# Refining an antibody Fv against an Asgard Roadblock/LAMTOR2 protein

The target is a Roadblock/LAMTOR2 domain-containing protein from the Asgard archaea. The site covers its N-terminus and first helix, together with neighboring loops and hydrophobic side chains.

Target sequence: MSAKIDKIASILKELEKNCEVNNSALVSLKGQMMASALHNDVDEKGLAAMTAALTSVGNRVASTLQSGSTGSIVITGTDKLIIVHQLAQAVLIALAPADAKIGLIDFEINAALDKIKMVLG

Starting Fv: VH: QVQLVQSGAEVKKPGASVKVSCKASGYTFTSYEMHWVRQAPGQGLEWVGWIDPDDGSTFYAQKFRGRVTMTRDTSISTAYMELSRLRSDDTAVYYCAREFAGDGYVFDVFDPWGRGTLVTVSS VL: QAVLTQPPSVSGAPGQRVTISCTGSSSNIGGGYFVHWYQQLPGTAPKLLIYENDDRPSGVPDRFSGSKSGTSASLAITGLQAEDEADYYCQSSDSKDRTLVFGGGTQLTVL

Here is the predicted structure of the unmutated complex.
């Protein structure tokens, strides 16, 4: 319901125009959907909860292995590529075709995260 | 310290309009949404809508669309809520409430609140 | 119309524990939306008590706690004190009505 959330949703839609990402969302680390550019019948509550849980596990692994905190997690699925990228108390999740160029997606995700950070202050 | 100072009580007749002001101090006015919430006498809280003081954009609860207008004047750090075509059931205390600062990742939470402005609509 | 249901009143003796329930639906609490709580002392504006289900802003003592499960949330107050006598409101967001929604309020009486 926030103006900041509307601006973030617009940034996520722009990400779709700039690379092969075709679904994206920003999720709080506590598992609430913050902003969504998800399409079709995606279970937003379930996705938000699972994204937060995945990031929490990633942070624990990184800490256990003295690697700091989670920057990104990539799931290379048989049908889709899933990229999860943490920004402070929030997490961006993006979906792309399995054969997409991850380097370009990572570049565009970081550009989107910079814009999101400016909106959040 | 953060303060929200609201205009004084108003008495209006049905069909009139009222404009309530909320002057902010102690923080950067344009960085936080301002929300409006009302409370009829002896009743609970009801959300009216918000204004983004940075660009003036607004969002109103369905019940109030067409009758409420929220504006702001950034030069004096003041938000306004105008409610038109008043009815007796618009009698309430109208609060301004600022978006909670938190860690910057908390939304739709209110802190602090103004002290409220009583609007009485009677014939 | 989105509704968050709270008991109209609860009571407890000083030192006791009380809980206040807040029940919603799949379009709000059950849809993964946070629950926030406000305390309204007699004759005053509401004050933020709990946000994002279980977080306390600075200055709120830890005898106030919140939780959420399924379509419901709960505010717990331990070590009940006379100054806790107030109205308590839960709040969430509703996706179906695209609104912020408050519970009807619970009047806490300290005996």
């Amino acid at each position: 319901m926030s103006a900041k959330i509307d601006k973030i949703a617009s940034i996520l839609k722009e990400l779709e125009k700039n690379c092969e990402v075709n679904n994206s969302a920003l999720v709080s680390l506590k598992g609430q959907m913050m902003a969504s550019a998800l399409h079709n019948d995606v279970d937003e509550k379930g996705l938000a909860a699972m994204t937060a849980a995945l990031t929490s596990v990633g942070n624990r692994v990184a800490s256990t292995l003295q690697s700091g905190s989670t920057g990104s997690i990539v799931i290379t699925g048989t049908d889709k590529l899933i990229i999860v990228h943490q920004l402070a108390q929030a997490v961006l999740i993006a979906l792309a075709p399995a054969d997409a160029k991850i380097g370009l997606i990572d570049f565009e995700i970081n550009a989107a995260l910079d814009k999101i950070k400016m909106v959040l202050g | 310290q953060v303060q929200l100072v609201q205009s004084g009580a108003e008495v209006k007749k049905p069909g009139a309009s009222v404009k309530v002001s909320c002057k902010a101090s102690g923080y950067t006015f344009t960085s936080y949404e301002m929300h409006w919430v009302r409370q009829a006498p002896g009743q609970g809280l009801e959300w009216v809508g918000w204004i983004d003081p940075d660009d003036g954009s607004t969002f109103y609860a369905q019940k109030f669309r067409g009758r409420v207008t929220m504006t702001r004047d950034t030069s004096i750090s003041t938000a306004y809520m105008e409610l038109s075509r008043l009815r007796s059931d618009d009698t309430a205390v109208y609060y301004c409430a600022r978006e909670f600062a938190g860690d910057g990742y908390v939304f739709d939470v209110f802190d602090p609140w103004g002290r409220g402005t009583l609007v009485t609509v009677s014939s | 119309q989105a509704v968050l249901t709270q008991p109209p009143s609860v009571s407890g003796a000083p030192g006791q524990r009380v809980t206040i329930s807040c029940t919603g639906s799949s379009s709000n609490i059950g849809g993964g939306y946070f629950v926030h709580w406000y305390q309204q002392l007699p004759g005053t504006a509401p004050k933020l008590l709990i946000y994002e289900n279980d977080d306390r802003p600075s200055g709120v003592p830890d005898r106030f706690s919140g939780s959420k499960s399924g379509t419901s949330a709960s505010l717990a107050i331990t070590g009940l004190q006379a100054e806790d006598e107030a109205d308590y409101y839960c709040q969430s967001s509703d996706s179906k009505d695209r609104t912020l929604v408050f519970g009807g309020g619970t009047q806490l009486t300290v005996l």

Residues are numbered sequentially along each chain, and antibody residues are labeled VH or VL. Every structure and effect on binding here is computed from a model's assessment of the interface, and none is measured.

## VH F59V + VH G104I + VL G31D

The starting Fv is the first working design. Its VH Phe59 rests against target Met1, while VH Gly104 and VL Gly31 graze target Leu120 and Lys45, respectively.

This candidate's predicted grip on the target loosens sharply. No reliable bound arrangement emerges, so new contacts cannot be read. Shrinking a Met1 partner or crowding the glycine positions could each be responsible.

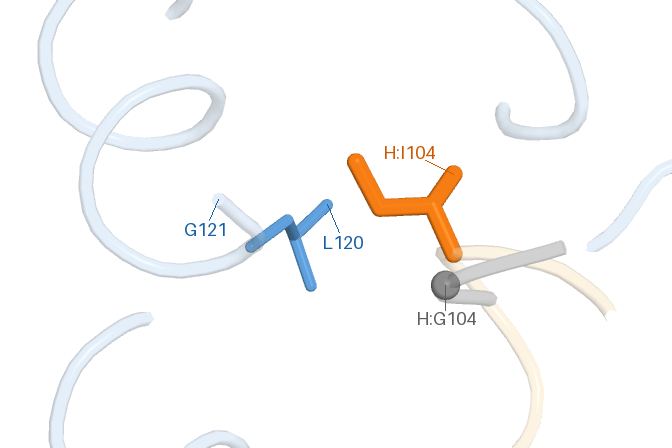
VH G104I beside target Leu120 and Gly121, with the old side chain gray, the new one orange and target residues blue. The close-ups each come from a single predicted structure, whose polar contacts are dashed; the text counts only contacts that most of the models share.

## VH F100Y

This substitution adds a hydroxyl to VH Phe100, a CDR-H3 residue with no lasting target contact.

The variant should bind less tightly than the working design. The tyrosine finds no steady partner, VH Trp47 and VL Leu100 leave target Met1, and VH Ser31 loses its backbone hydrogen bond to target Lys4. CDR-H3 gains some packing, so the hydroxyl may shift the loop at a net cost.

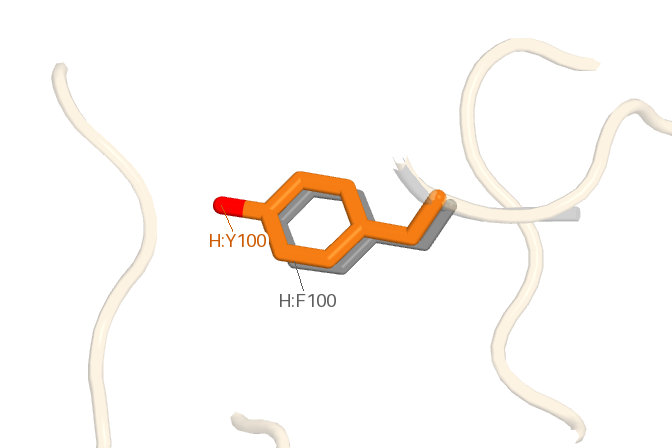
VH F100Y, with no target residue close enough to draw.

## VL F34Q + VL S93A + VL K96S

In CDR-L1, VL Phe34 lies against target Lys30 and Gln32, making a backbone hydrogen bond to the latter. VL Ser93 and Lys96, in CDR-L3, have no stable target contacts.

These substitutions likely make the Fv a tighter binder in the model, and it becomes the working design. VL Gln34 keeps the target Gln32 contacts but releases Lys30, and VL Ser96 remains unengaged. VL Ala93 and Tyr33 now press against target Met1. A less polar surface plausibly suits methionine, although no single substitution can take the credit.

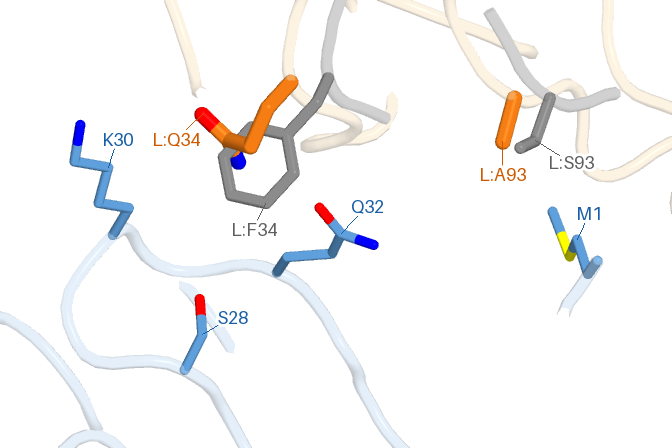
VL F34Q + VL S93A with target Met1, Ser28, Lys30 and Gln32.

## VH F107L + VL G32V + VL R98N

VH Phe107 of CDR-H3 nestles among target Ser2, Lys4, Ile5, Met34 and Leu120. VL Gly32 brushes target Gly31 and Gln32. VL Arg98 holds target Met1 through packing and a backbone hydrogen bond, and forms a salt bridge with target Asp6.

With these substitutions installed, the Fv is predicted to prove a far inferior binder. It cannot be placed reliably on the target, perhaps because two well-connected side chains shrink at once.

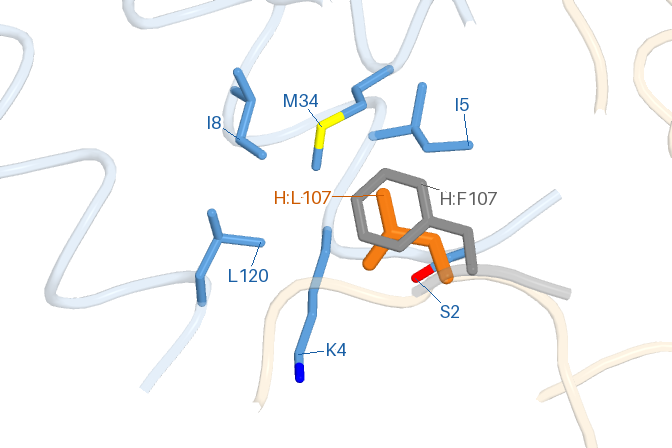
VH F107L among target Ser2, Lys4, Ile5, Ile8, Met34 and Leu120.

## VH E33D + VH F107L + VL Q34F

VH Glu33, in CDR-H1, hydrogen-bonds to target Ser2 and the Ala3 backbone. This candidate shortens it, again replaces VH Phe107 in its hydrophobic patch, and reverts VL Gln34 beside target Gln32.

Predicted affinity for the target worsens. VH Asp33 keeps the hydrogen bonds but loses packing against target Ser2, and VH Leu107 no longer reaches target Leu120. VL Phe34 regains target Lys30. The shorter VH side chains probably fill the site less completely.

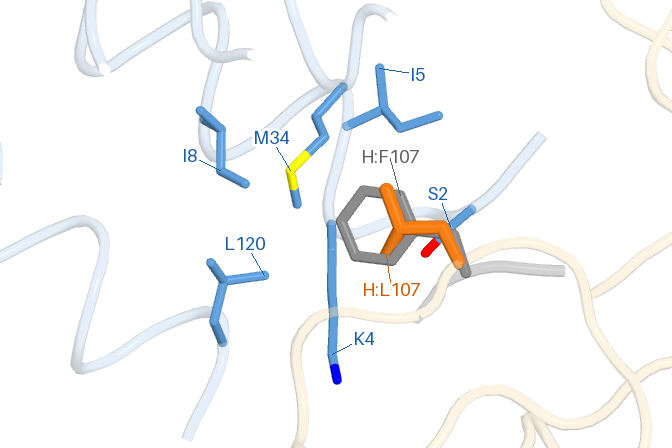
VH F107L with nearby target residues including Ile5, Met34 and Leu120.

## VH F110L

VH Phe110 sits near the base of CDR-H3 without steadily touching the target.

The modelled grip of the F110L variant tightens, and the substitution joins the working design. Leucine makes no steady contact either, while VH Trp50 loses packing with target Ser2 and VL Leu100 with target Met1. The contacts do not explain the gain, but the loop may sit more comfortably.

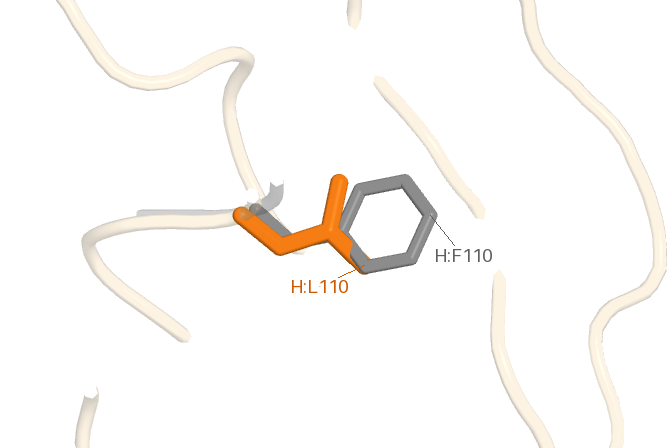
VH F110L, with no target residue within drawing distance.

## VH D108S + VL D94E + VL R98Q

VH Asp108 contacts target Met1 and hydrogen-bonds to the Ser2 backbone. VL Asp94 skims target Met1, and VL Arg98 engages target Met1 and Asp6.

This variant should bind much less tightly than the working design, and the model finds no dependable complex. Glutamine cannot form arginine's salt bridge, and serine may fall short of the target backbone, so the hold on the N-terminus could weaken from both sides.

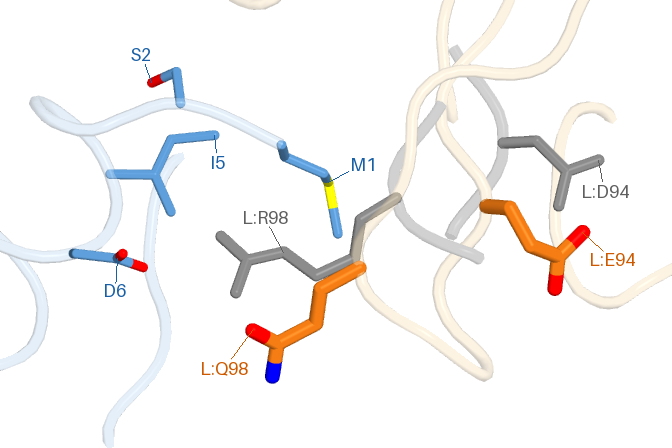
VL R98Q + VL D94E with target Met1, Ser2, Ile5 and Asp6.

## VL Y33R + VL A93L + VL S95F

VL Tyr33 leans on target Met1 and Gln32. VL Ala93 also meets that methionine, which VL Ser95 only grazes.

The combination likely makes the Fv a far looser binder in the model. VL Leu93 still touches target Met1, but VL Arg33 and Phe95 find no lasting partners. Losing the tyrosine's packing, or adding bulk to CDR-L3, may outweigh the hydrogen bonds gained elsewhere.

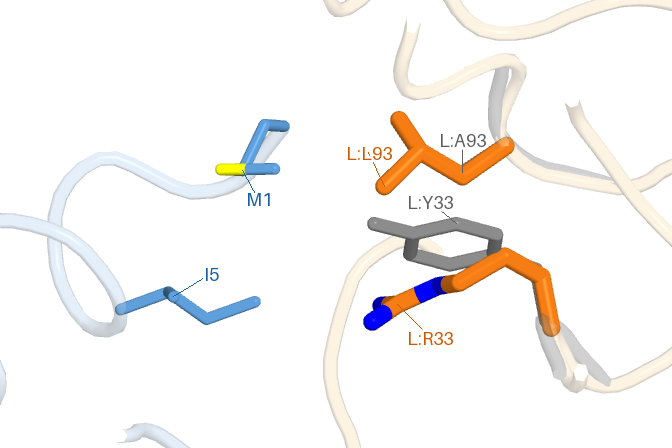
VL Y33R + VL A93L near target Met1 and Ile5, with the old binder overlaid on the new pose.

## VH A101V + VH D111G + VL S95V

VH Ala101 and Asp111, both in CDR-H3, lack stable target contacts. VL Ser95 lightly touches target Met1.

With all three installed, the Fv is expected to prove a superior binder, and it becomes the working design. The new residues add no contacts, and VH Tyr105 loses target Gln89. An indirect effect on loop shape is possible, but the contacts reveal neither the reason nor which substitution matters.

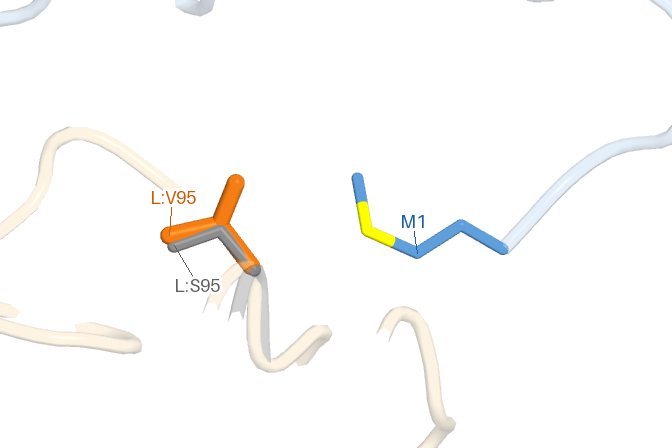
VL S95V beside target Met1.

## VH E99W

VH Glu99, in CDR-H3, forms a salt bridge with target Lys4.

Computed affinity worsens greatly with E99W. Tryptophan lies against the lysine but cannot balance its charge, the likeliest cause of the loss. Its bulk may also disturb the loop, since VH Tyr105 trades target Ala88 and Ala90 for Gln89, and VH Asp108 leaves target Met1.

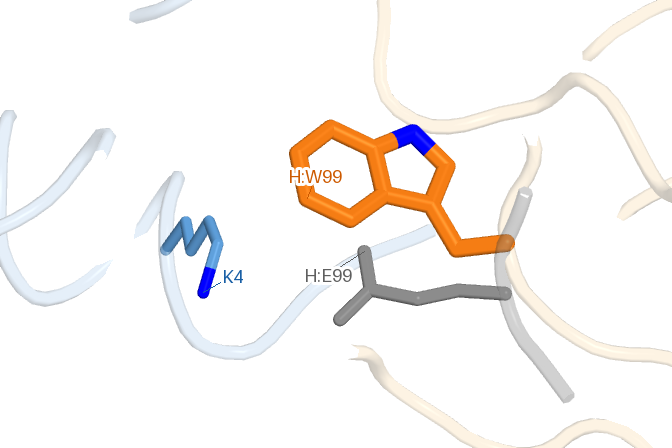
VH E99W beside target Lys4.

## VH S31G

VH Ser31, in CDR-H1, has no persistent target contact in the working design.

The predicted grip of the S31G variant neither tightens nor loosens appreciably, so serine stays. Glycine is likewise unengaged, although VL Glu52 loses packing with target Lys30. The serine side chain appears to contribute little.

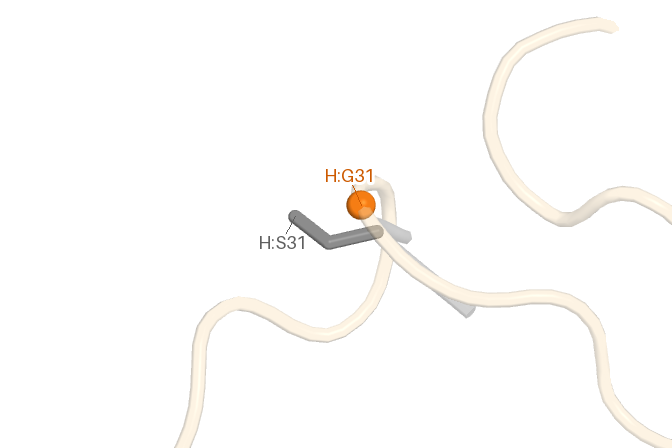
VH S31G, with no target residue near enough to show.

## VH S31G + VH E33D + VL A93S

VH Ser31 has no steady partner, VH Glu33 packs and hydrogen-bonds with target Ser2 and Ala3, and VL Ala93 contacts target Met1.

By prediction, this variant should bind far less tightly than the working design. VH Asp33 loses the hydrogen bonds and only skims those residues, while VL Ser93 still meets target Met1. Because S31G alone is about neutral, suspicion falls on the shorter acid or the more polar serine.

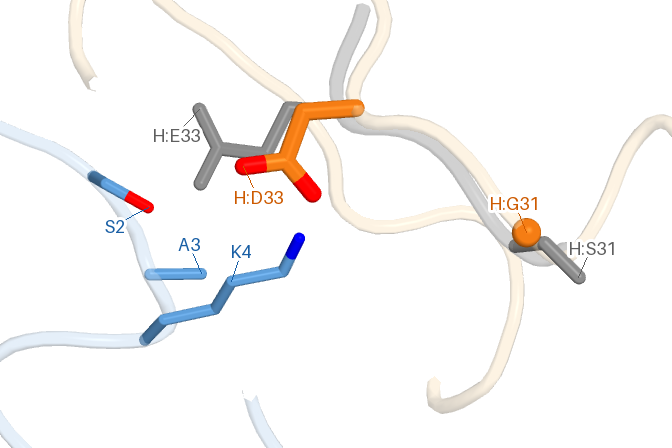
VH E33D + VH S31G with target Ser2, Ala3 and Lys4.

## VH D54E

VH Asp54, in CDR-H2, makes no stable contact with the target.

D54E likely leaves modelled binding neither tighter nor looser, and it is not kept. The longer glutamate just reaches target Lys7 without forming a salt bridge, apparently too little to matter.

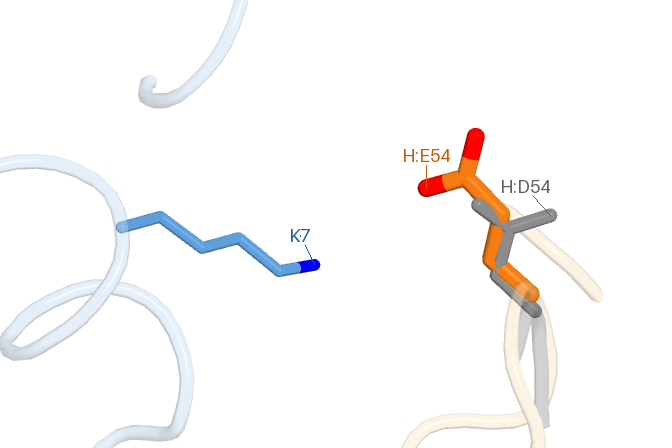
VH D54E beside target Lys7.

## VL G31W

VL Gly31, in CDR-L1, makes glancing contact with target Lys45.

With G31W installed, the Fv is predicted to prove an inferior binder. The large ring still only grazes the lysine, so it may cost the loop glycine's flexibility without adding useful packing.

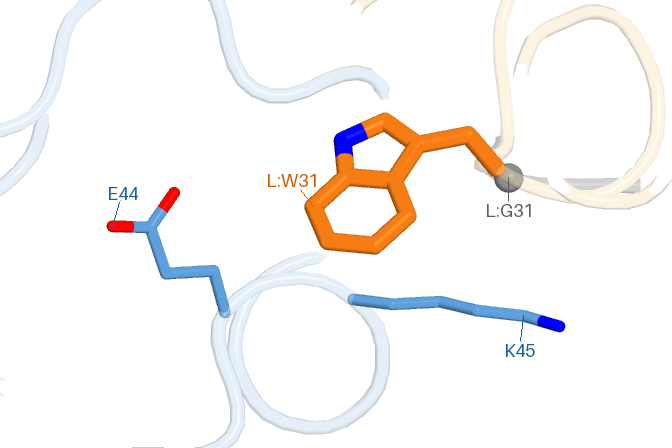
VL G31W near target Glu44 and Lys45.

## VH E33D + VH D103G + VL A93S

VH Glu33 holds target Ser2 and Ala3, and VL Ala93 touches target Met1. VH Asp103, in CDR-H3, has no steady partner.

Predicted affinity worsens steeply. VH Asp33 retains only the hydrogen bond to target Ala3, VH Gly103 brushes target Gln89, and VL Ser93 stays against target Met1. Both candidates containing VH E33D + VL A93S fare very poorly, which implicates the pair without separating its members.

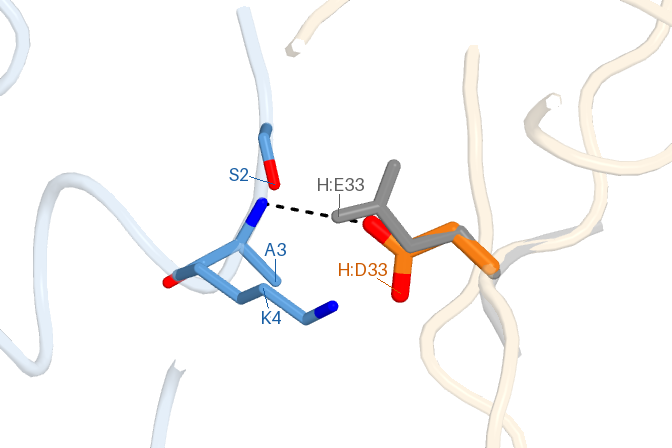
VH E33D with target Ser2, Ala3 and Lys4.

## The resulting design

The best design carries VH A101V + F110L + D111G and VL F34Q + S93A + S95V + K96S. It is predicted to bind far better than the starting Fv, with a confidently modelled interface.

Final Fv: VH: QVQLVQSGAEVKKPGASVKVSCKASGYTFTSYEMHWVRQAPGQGLEWVGWIDPDDGSTFYAQKFRGRVTMTRDTSISTAYMELSRLRSDDTAVYYCAREFVGDGYVFDVLGPWGRGTLVTVSS VL: QAVLTQPPSVSGAPGQRVTISCTGSSSNIGGGYQVHWYQQLPGTAPKLLIYENDDRPSGVPDRFSGSKSGTSASLAITGLQAEDEADYYCQSADVSDRTLVFGGGTQLTVL

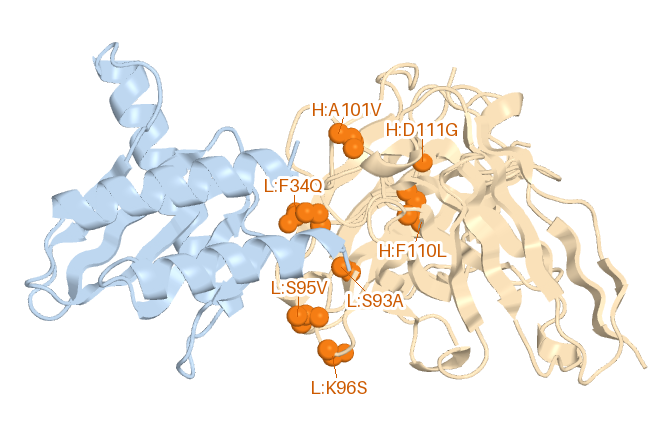
The final complex, with the target pale blue, the Fv pale orange and substituted side chains as orange spheres.

## What this target wants from a binder

The predictions favor a close fit around the target's N-terminus. Target Met1 is enclosed by aromatic VL Tyr33, small nonpolar VL Ala93, VH Asp108 and VL Arg98, whose positive charge also pairs with target Asp6. VH Trp50 and the long acidic side chain of VH Glu33 hold target Ser2 and Ala3.

Acids suit the target's lysines: VH Glu99 pairs with Lys4, VH Asp52 with Lys7, and VL Asp54 and Asp55 with Lys30. Aromatic rings cover its hydrophobic surface, with VH Phe107 against target Ile5, Met34 and Leu120, and VH Tyr105 against target Leu87, Ala88, Ala90 and Leu120.

The predictions disfavor tryptophan at VH 99 or VL 31 and tyrosine at VH 100. From combined substitutions only, they also argue against shortening VH Glu33 or Phe107 and replacing VL Tyr33 or Arg98. The favored candidates preserve these anchors and adjust the residues around them, including CDR-H3 positions with no steady target contact.